Fitting a nanobody to an Imm8 family immunity protein

How does a binder grip a helix that mixes greasy side chains with acidic ones? Hydrophobic groups benefit from being covered, while carboxylates are costly to remove from water unless they gain polar partners. That is the problem posed by this site on our target, an Imm8 family immunity protein from Rhizobium.

Target sequence: MKAKVTKIRPLNFSFDGYTPENVSHFYFPAEALIGPEDNDGAEIFSFEVSSPSWFAENQLDRPRFARHWIFMDCYDEIALKALIVETVETVESIEGECWEDIATKLSRFMFWEFEDYQPYNP

Starting nanobody: QVQLVESGGGLVQSGDSLRLSCTASGRISSGMVMGWYRQAPGKRRELVADILREDWTKYADSVKGRFTISRDNTKDTVYLQMNSLKPEDTAVYYCNARNLIRGLDYWGKGTQVTVSS

Modelled complex:
């Protein structure tokens, strides 16, 4: 099955006309809306974007995993979007997969809103 | 391997329009960034426009409002519509395609655009 990325957006601003004050030292949280190509529905995949310099200064006061994190030395909006799209294309290539299989693979890169979801069964 | 072939360059007068095309000889995925760069004599190659898909584009400030990049994935082709051309737009225009995950970077051989006053 094929998946599509319908939107990629930062949480705190709009990409339109945006450039960080320091293109080599920045951070923002963001999300991608991704779903089956033949369906209008999309699910939320969340991630963090920063330069390595920002991460070192703000996140490395102790050892940690950098889960759901995208690093760029210099801010580049179109490269960020391309990485997301190319990642989706890479995980969708396996024949016989359903959407949940693709979403589970994407959760290795971004926080899937339904990651580890256990529906309630009374 | 991907080979990029540009076409549509030429000699035009100031104020004219010109359309460049770049066709790939190999498969171009929808996740690859395609773009146009230009290099005038004695100057560094500079970005003109990048496109990932129709509404995800980037333009150099010097061409905003005059140039429009588009792509047709069914033909593995990217276009640059150049309106209101100026002598300052005179350069060799190069097509570029990039795959960020694989670290692949492809360049065309370029097409000359010359704008006379």
């Amino acid at each position: 099955m094929k998946a599509k990325v319908t939107k990629i957006r930062p949480l705190n601003f709009s990409f339109d006309g945006y450039t960080p004050e320091n293109v080599s030292h920045f951070y923002f949280p963001a999300e991608a809306l991704i779903g089956p190509e033949d369906n209008d529905g999309a699910e939320i995949f969340s991630f963090e974007v920063s330069s390595p310099s920002w991460f070192a200064e703000n996140q490395l006061d102790r050892p940690r995993f950098a889960r759901h994190w995208i690093f760029m030395d210099c801010y580049d909006e179109i490269a960020l979007k391309a990485l997301i799209v190319e990642t989706v294309e890479t995980v969708e290539s396996i024949e016989g997969e359903c959407w949940e299989d693709i979403a589970t693979k994407l959760s290795r890169f971004m926080f899937w809103e339904f990651e580890d979801y256990q529906p309630y069964n009374p | 391997q991907v080979q990029l072939v540009e076409s549509g360059g030429g000699l035009v007068q100031s104020g004219d329009s010109l359309r460049l095309s770049c066709t790939a000889s190999g498969r171009i995925s929808s996740g690859m960034v395609m773009g146009w760069y230009r290099q005038a004599p004695g100057k560094r190659r500079e970005l003109v426009a990048d496109i990932l898909r129709e509404d995800w584009t980037k333009y150099a400030d010097s061409v905003k409002g005059r140039f429009t990049i588009s792509r047709d994935n069914t033909k593995d082709t990217v276009y640059l519509q150049m309106n209101s051309l100026k002598p300052e737009d005179t350069a060799v225009y190069y097509c570029n395609a990039r795959n960020l995950i694989r670290g692949l970077d492809y360049w065309g051989k370029g097409t000359q655009v010359t704008v006379s006053s």

Numbering runs sequentially along each chain, with no antibody scheme. Every replacement is in the nanobody, and each mutant is compared with the parent sequence, the best design so far. The structures and binding changes described here are predictions, not measurements.

Problem: Is p.Val33Pro + p.Arg53Tyr a predicted improvement over the parent sequence?

Solution: No, predicted binding takes a step backward. In the parent, Val33 rests against target Ile78, and Arg53 hydrogen-bonds to the backbone of target Val5. The mutant has no reliable structure to show which loss matters.

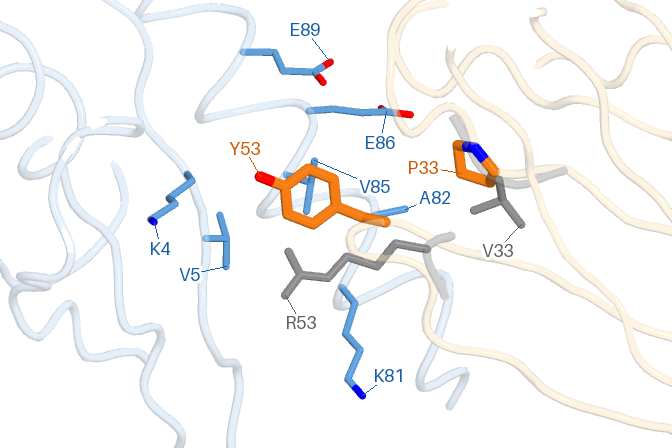
The p.Val33Pro + p.Arg53Tyr mutant is overlaid on the parent's pose near target Val5, Lys81 and Ala82, with old side chains gray, new ones orange and target residues blue. Dashes in these pictures mark polar contacts in a single prediction; only those that persist from model to model count as bonds in the text.

Problem: Assume p.Leu100Ile is introduced. Is binding predicted to drop?

Solution: No, it is predicted to rise sharply, and this becomes the parent sequence. In the binder's CDR3 loop, Leu100 touches target Ala79 and Ala82, whereas Ile100 touches Ala79 and Leu83. Both make a backbone hydrogen bond to target Glu86. Branching closer to the backbone probably fits this hydrophobic patch better.

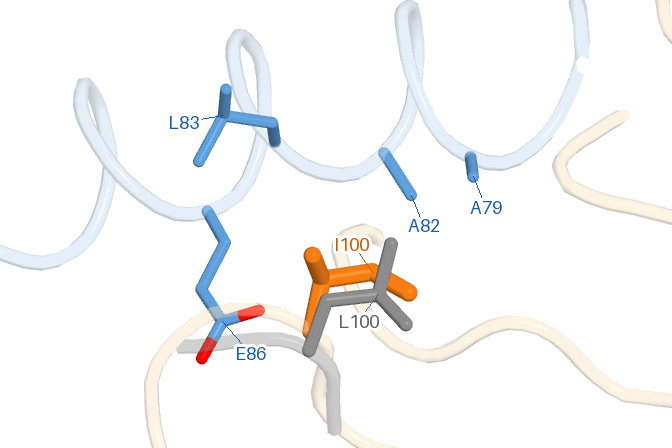
The p.Leu100Ile replacement is shown beside target Ala79, Ala82, Leu83 and Glu86.

Problem: In which direction does p.Ser29Phe + p.Gly31Arg + p.Asn99Arg shift affinity?

Solution: Upward in the prediction, and all three are kept. Binder Asn99 only grazes target Glu86, while Arg99 lies against it and forms a salt bridge with target Glu89. Binder positions 29, 30 and 31 lose their hydrogen bonds to Glu89, though Arg31 leans on it, close to the like charge of target Lys2. The new ion pair may outweigh these costs.

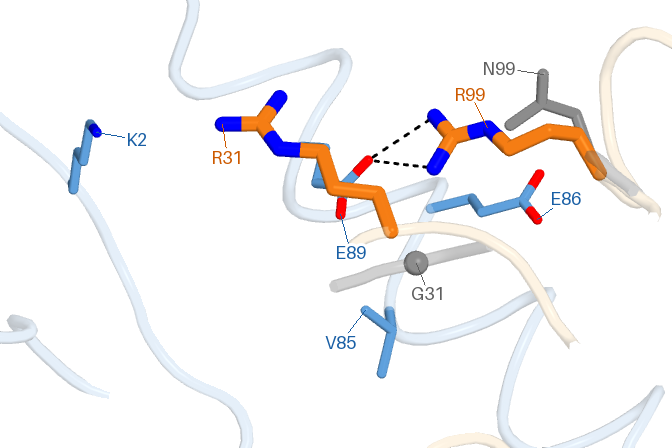
The p.Gly31Arg + p.Asn99Arg replacements appear with target Lys2, Glu86 and Glu89.

Problem: How does p.Arg99Glu + p.Ile100Leu + p.Ile101Arg look for binding?

Solution: Very poor; predicted binding falls steeply, with no dependable pose. Binder Glu99 would face two target glutamates, and Leu100 undoes an earlier gain. Arg101 also brings charge to where Ile101 covers target Leu83, Glu86 and Thr87. Any of these could contribute.

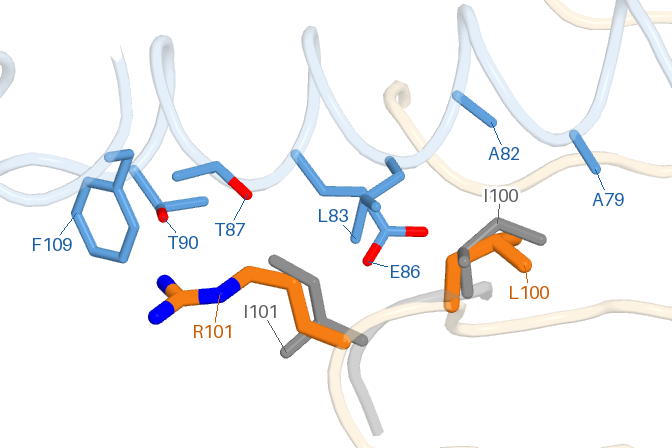
The p.Ile100Leu + p.Ile101Arg replacements are drawn near target Ala79, Leu83 and Thr87.

Problem: Is p.Ile100Trp + p.Ile101Tyr an improvement over the parent sequence?

Solution: No, it is a large step backward in predicted binding. The parent's two isoleucines span target Ala79, Ala82, Leu83, Glu86 and Thr87. Aromatic rings may be too bulky here, though the modelled complex is too uncertain to confirm it.

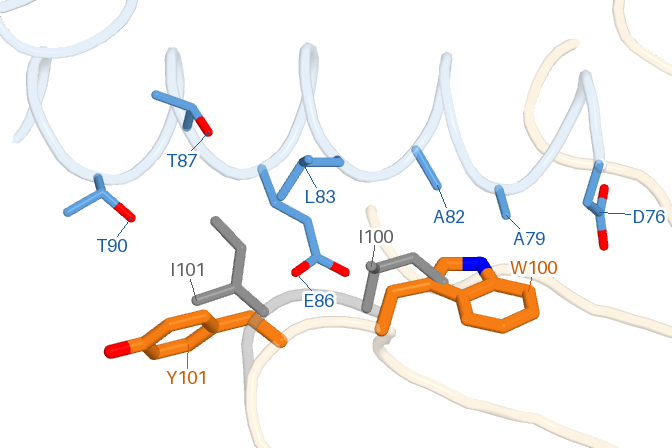
The p.Ile100Trp + p.Ile101Tyr replacements are shown with target Ala79, Leu83 and Glu86.

Problem: Assume p.Asp50Phe + p.Ile101Arg is introduced. Is binding predicted to drop?

Solution: Yes, it is predicted to drop heavily. Binder Phe50 still touches target Ile78 and removes a negative charge near target Asp76. Binder Arg101 keeps the isoleucine's contacts and adds hydrogen bonds to target Thr87 and Thr90. Elsewhere, packing grows, although binder Trp56 leaves target Lys81. These contacts do not explain so large a loss.

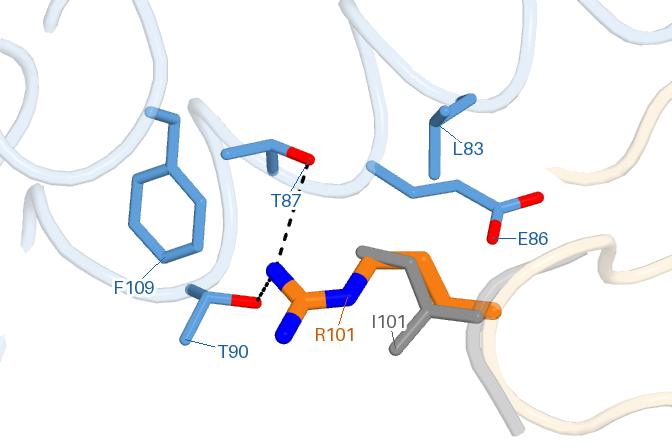
The p.Ile101Arg replacement appears beside target Leu83, Glu86, Thr87 and Thr90.

Problem: In which direction does p.Ile100Thr + p.Ile101Val shift affinity?

Solution: Steeply downward, by prediction, and no convincing pose emerges. Both side chains shrink, and threonine adds a hydroxyl, so they probably cover the surface around target Leu83 less well.

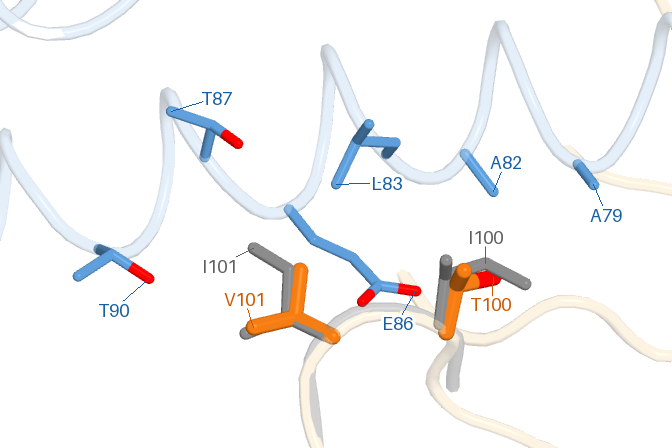
The p.Ile100Thr + p.Ile101Val replacements are drawn with target Ala82, Leu83 and Thr87.

Problem: How does p.Ile28Asp + p.Thr57Ile look for binding?

Solution: Promising: predicted binding improves, and both are carried forward. Before and after, binder residue 28 has no lasting target contact and residue 57 only brushes target Ile78. Binder Arg99 gains a salt bridge with target Glu86, so the benefit may be indirect.

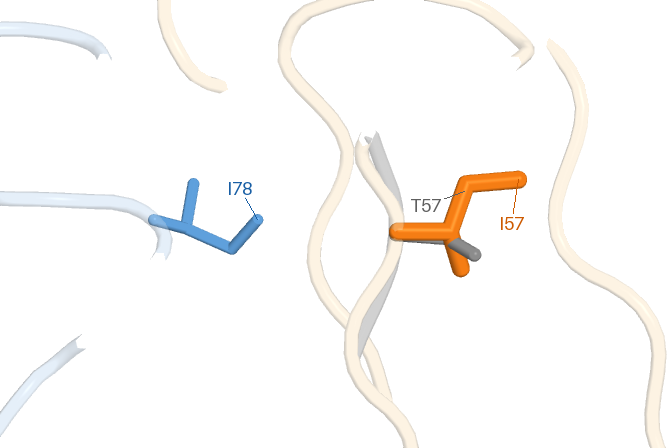
The p.Thr57Ile replacement is shown near target Ile78.

Problem: Is p.Arg31Lys + p.Asp50Glu + p.Ile100Trp an improvement over the parent sequence?

Solution: No, predicted binding is far weaker. In the parent, Arg31 now pairs with target Glu89, Asp50 touches target Ile78, and Ile100 sits on the helix. The mutant adopts another pose, in which none of these positions holds a contact. Tryptophan is the most drastic change, but its effect is not isolated.

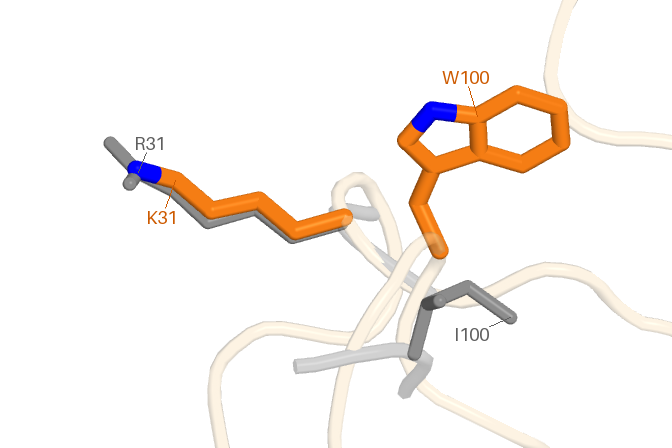
The p.Arg31Lys + p.Ile100Trp replacements are shown with the parent overlaid on the mutant's pose.

Problem: Assume p.Trp56Leu + p.Lys58Thr + p.Ile101Val is introduced. Is binding predicted to drop?

Solution: Yes, a large drop is predicted, with no reliable placement. In the parent's CDR2 loop, Trp56 spans target Ile8, Lys81 and Val85, and Lys58 lies against target Ile78. Trimming both, along with binder Ile101, plausibly removes too much packing surface.

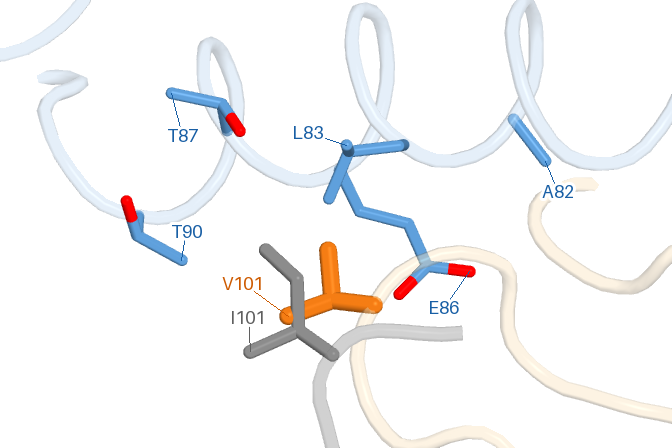
The p.Ile101Val replacement is overlaid on the parent's pose near target Leu83, Glu86 and Thr87.

Problem: In which direction does p.Asp50Glu + p.Trp56Gln + p.Ile101Leu shift affinity?

Solution: Downward; computed affinity falls greatly. The nanobody sits differently, and all three positions lose their hold, including contacts with target Ile78, Ile8 and Leu83. Polar glutamine is probably a poor substitute for tryptophan's broad ring, though the subtler replacements may also matter.

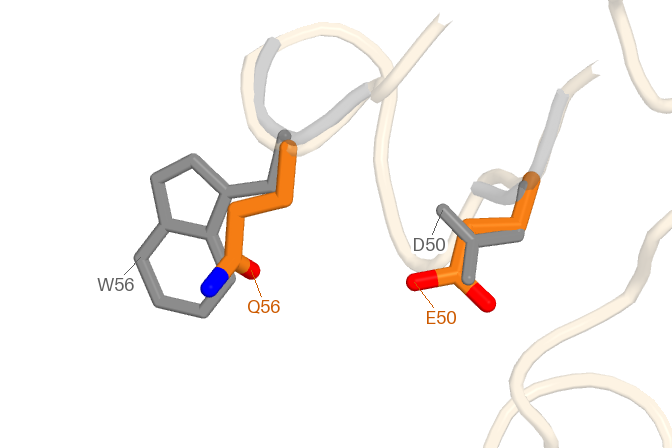
The p.Asp50Glu + p.Trp56Gln replacements appear with the parent overlaid on the mutant's pose.

Problem: How does p.Arg31Lys + p.Leu52Ile + p.Ile101Val look for binding?

Solution: Very poor; modelled binding deteriorates badly, and the pose is uncertain. Each replacement is conservative, but together they alter all three loops, including binder Leu52, which rests on target Lys81 and Ala82. This suggests that exact shape matters alongside charge and greasiness.

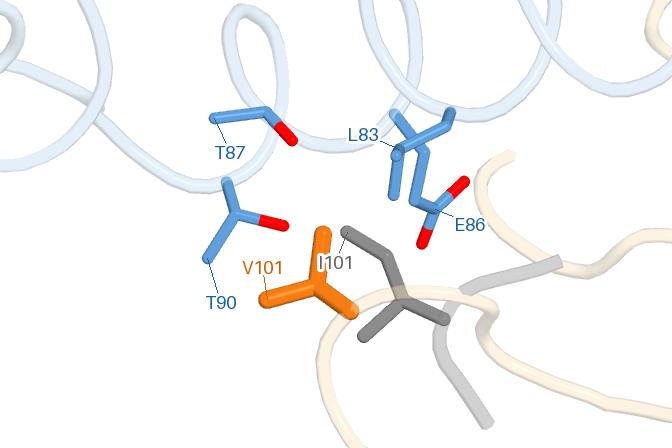
The p.Ile101Val replacement is drawn beside target Leu83, Glu86, Thr87 and Thr90.

Problem: Is p.Asp50Ile an improvement over the parent sequence?

Solution: No, it is a predicted step backward. Binder Ile50 keeps the contact with target Ile78 and removes the like charge near target Asp76. However, binder Val33 and Lys58 lose touch with Ile78, and binder Arg98 loses its salt bridge to Asp76. Asp50 may help position these neighbours.

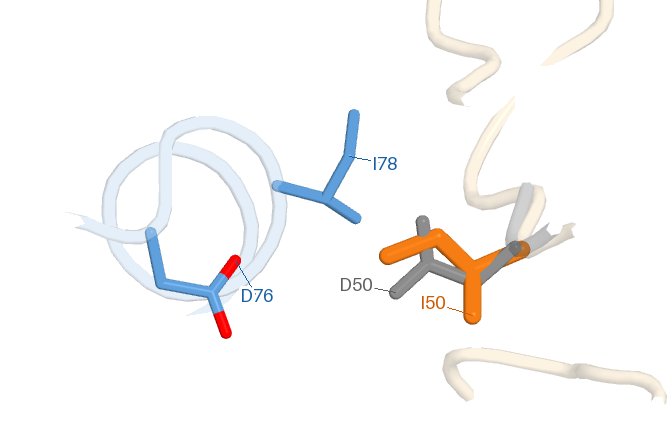
The p.Asp50Ile replacement is shown with target Asp76 and Ile78.

Problem: Assume p.Lys58Gly + p.Arg98Trp + p.Ile101Gln is introduced. Is binding predicted to drop?

Solution: Yes, it is predicted to fall sharply, leaving no trustworthy pose. Glycine has no side chain to offer target Ile78, tryptophan cannot form an ion pair with target Asp76, and glutamine would bring a polar group to target Leu83. All three are plausible causes.

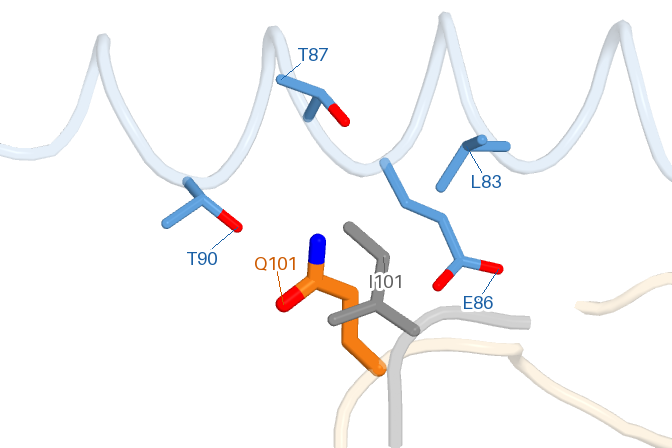
The p.Ile101Gln replacement appears near target Leu83, Glu86 and Thr87.

Problem: In which direction does p.Trp56Arg + p.Ile57Thr + p.Lys58Leu shift affinity?

Solution: Downward; expected affinity is much lower. The pose changes, and none of the three positions stays on the target. In the old pose, arginine would replace an aromatic ring with a positive charge beside target Lys81, which may contribute.

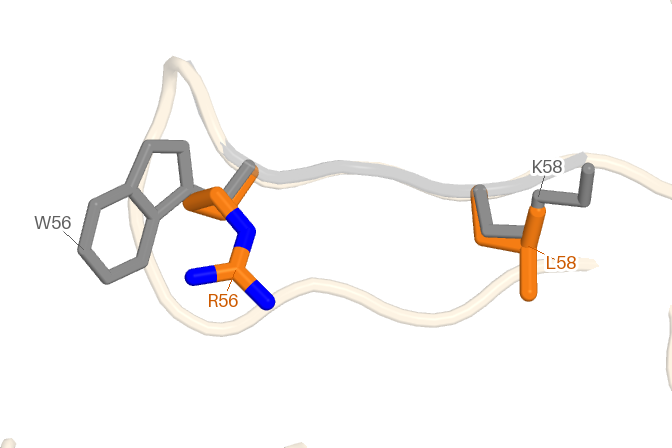
The p.Trp56Arg + p.Lys58Leu replacements are drawn with the parent overlaid on the mutant's pose.

Problem: How does p.Met32Tyr + p.Val33Ile + p.Asp105Asn look for binding?

Solution: Promising: predicted binding improves, and all three are kept. One carbon larger than valine, binder Ile33 reaches target Ala82 as well as Ile78, while binder Ile100 stops packing against target Glu86. Binder positions 32 and 105 make no stable target contact in either form. The extra reach may help, as may losing a negative charge when the target is acidic.

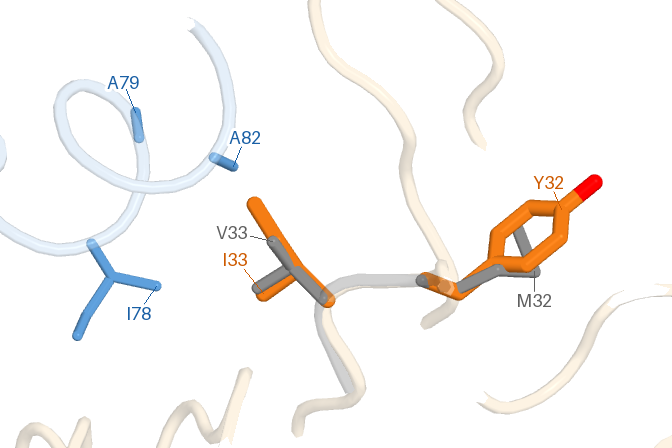
The p.Met32Tyr + p.Val33Ile replacements are shown with target Ile78, Ala79 and Ala82.

This last mutant is the best design overall, with a confidently modelled interface and far better predicted binding than the start. It carries p.Ile28Asp + p.Ser29Phe + p.Gly31Arg + p.Met32Tyr + p.Val33Ile + p.Thr57Ile + p.Asn99Arg + p.Leu100Ile + p.Asp105Asn.

Final nanobody: QVQLVESGGGLVQSGDSLRLSCTASGRDFSRYIMGWYRQAPGKRRELVADILREDWIKYADSVKGRFTISRDNTKDTVYLQMNSLKPEDTAVYYCNARRIIRGLNYWGKGTQVTVSS

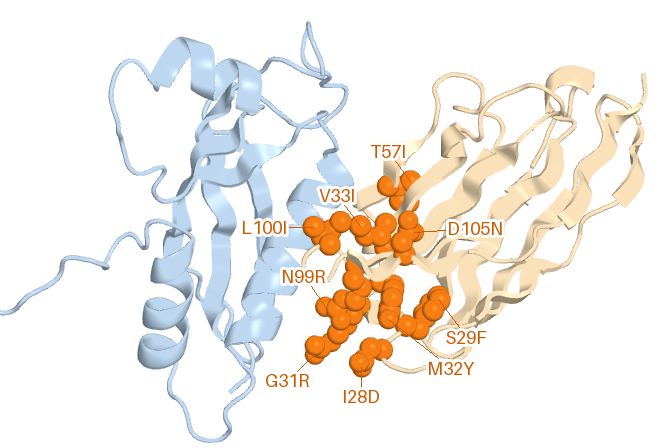
The whole final complex shows the target in pale blue, the binder in pale orange and the side chains that differ from the start as orange spheres.

The predictions favor a binder that covers the helix with closely fitted hydrophobic side chains and meets its acids with arginines. Binder Ile100 and Ile101 cover the patch around target Leu83, with isoleucine clearly preferred to leucine at 100. Binder Ile33, Leu52 and Lys58 share target Ile78, Lys81 and Ala82, while the ring of binder Trp56 extends to target Ile8 and Val85. Binder Arg31, Arg98 and Arg99 supply salt bridges to target Asp76, Glu86 and Glu89 between them, and binder Arg53 holds the backbone of target Val5.

The predictions also favor keeping binder Asp50, despite its acidic neighbour on the target. They argue against making binder Ile100 aromatic or polar, and against replacing Trp56 or Ile101, even conservatively in the latter case. Every such mutant has far weaker predicted binding, although each carries other replacements that may share the blame.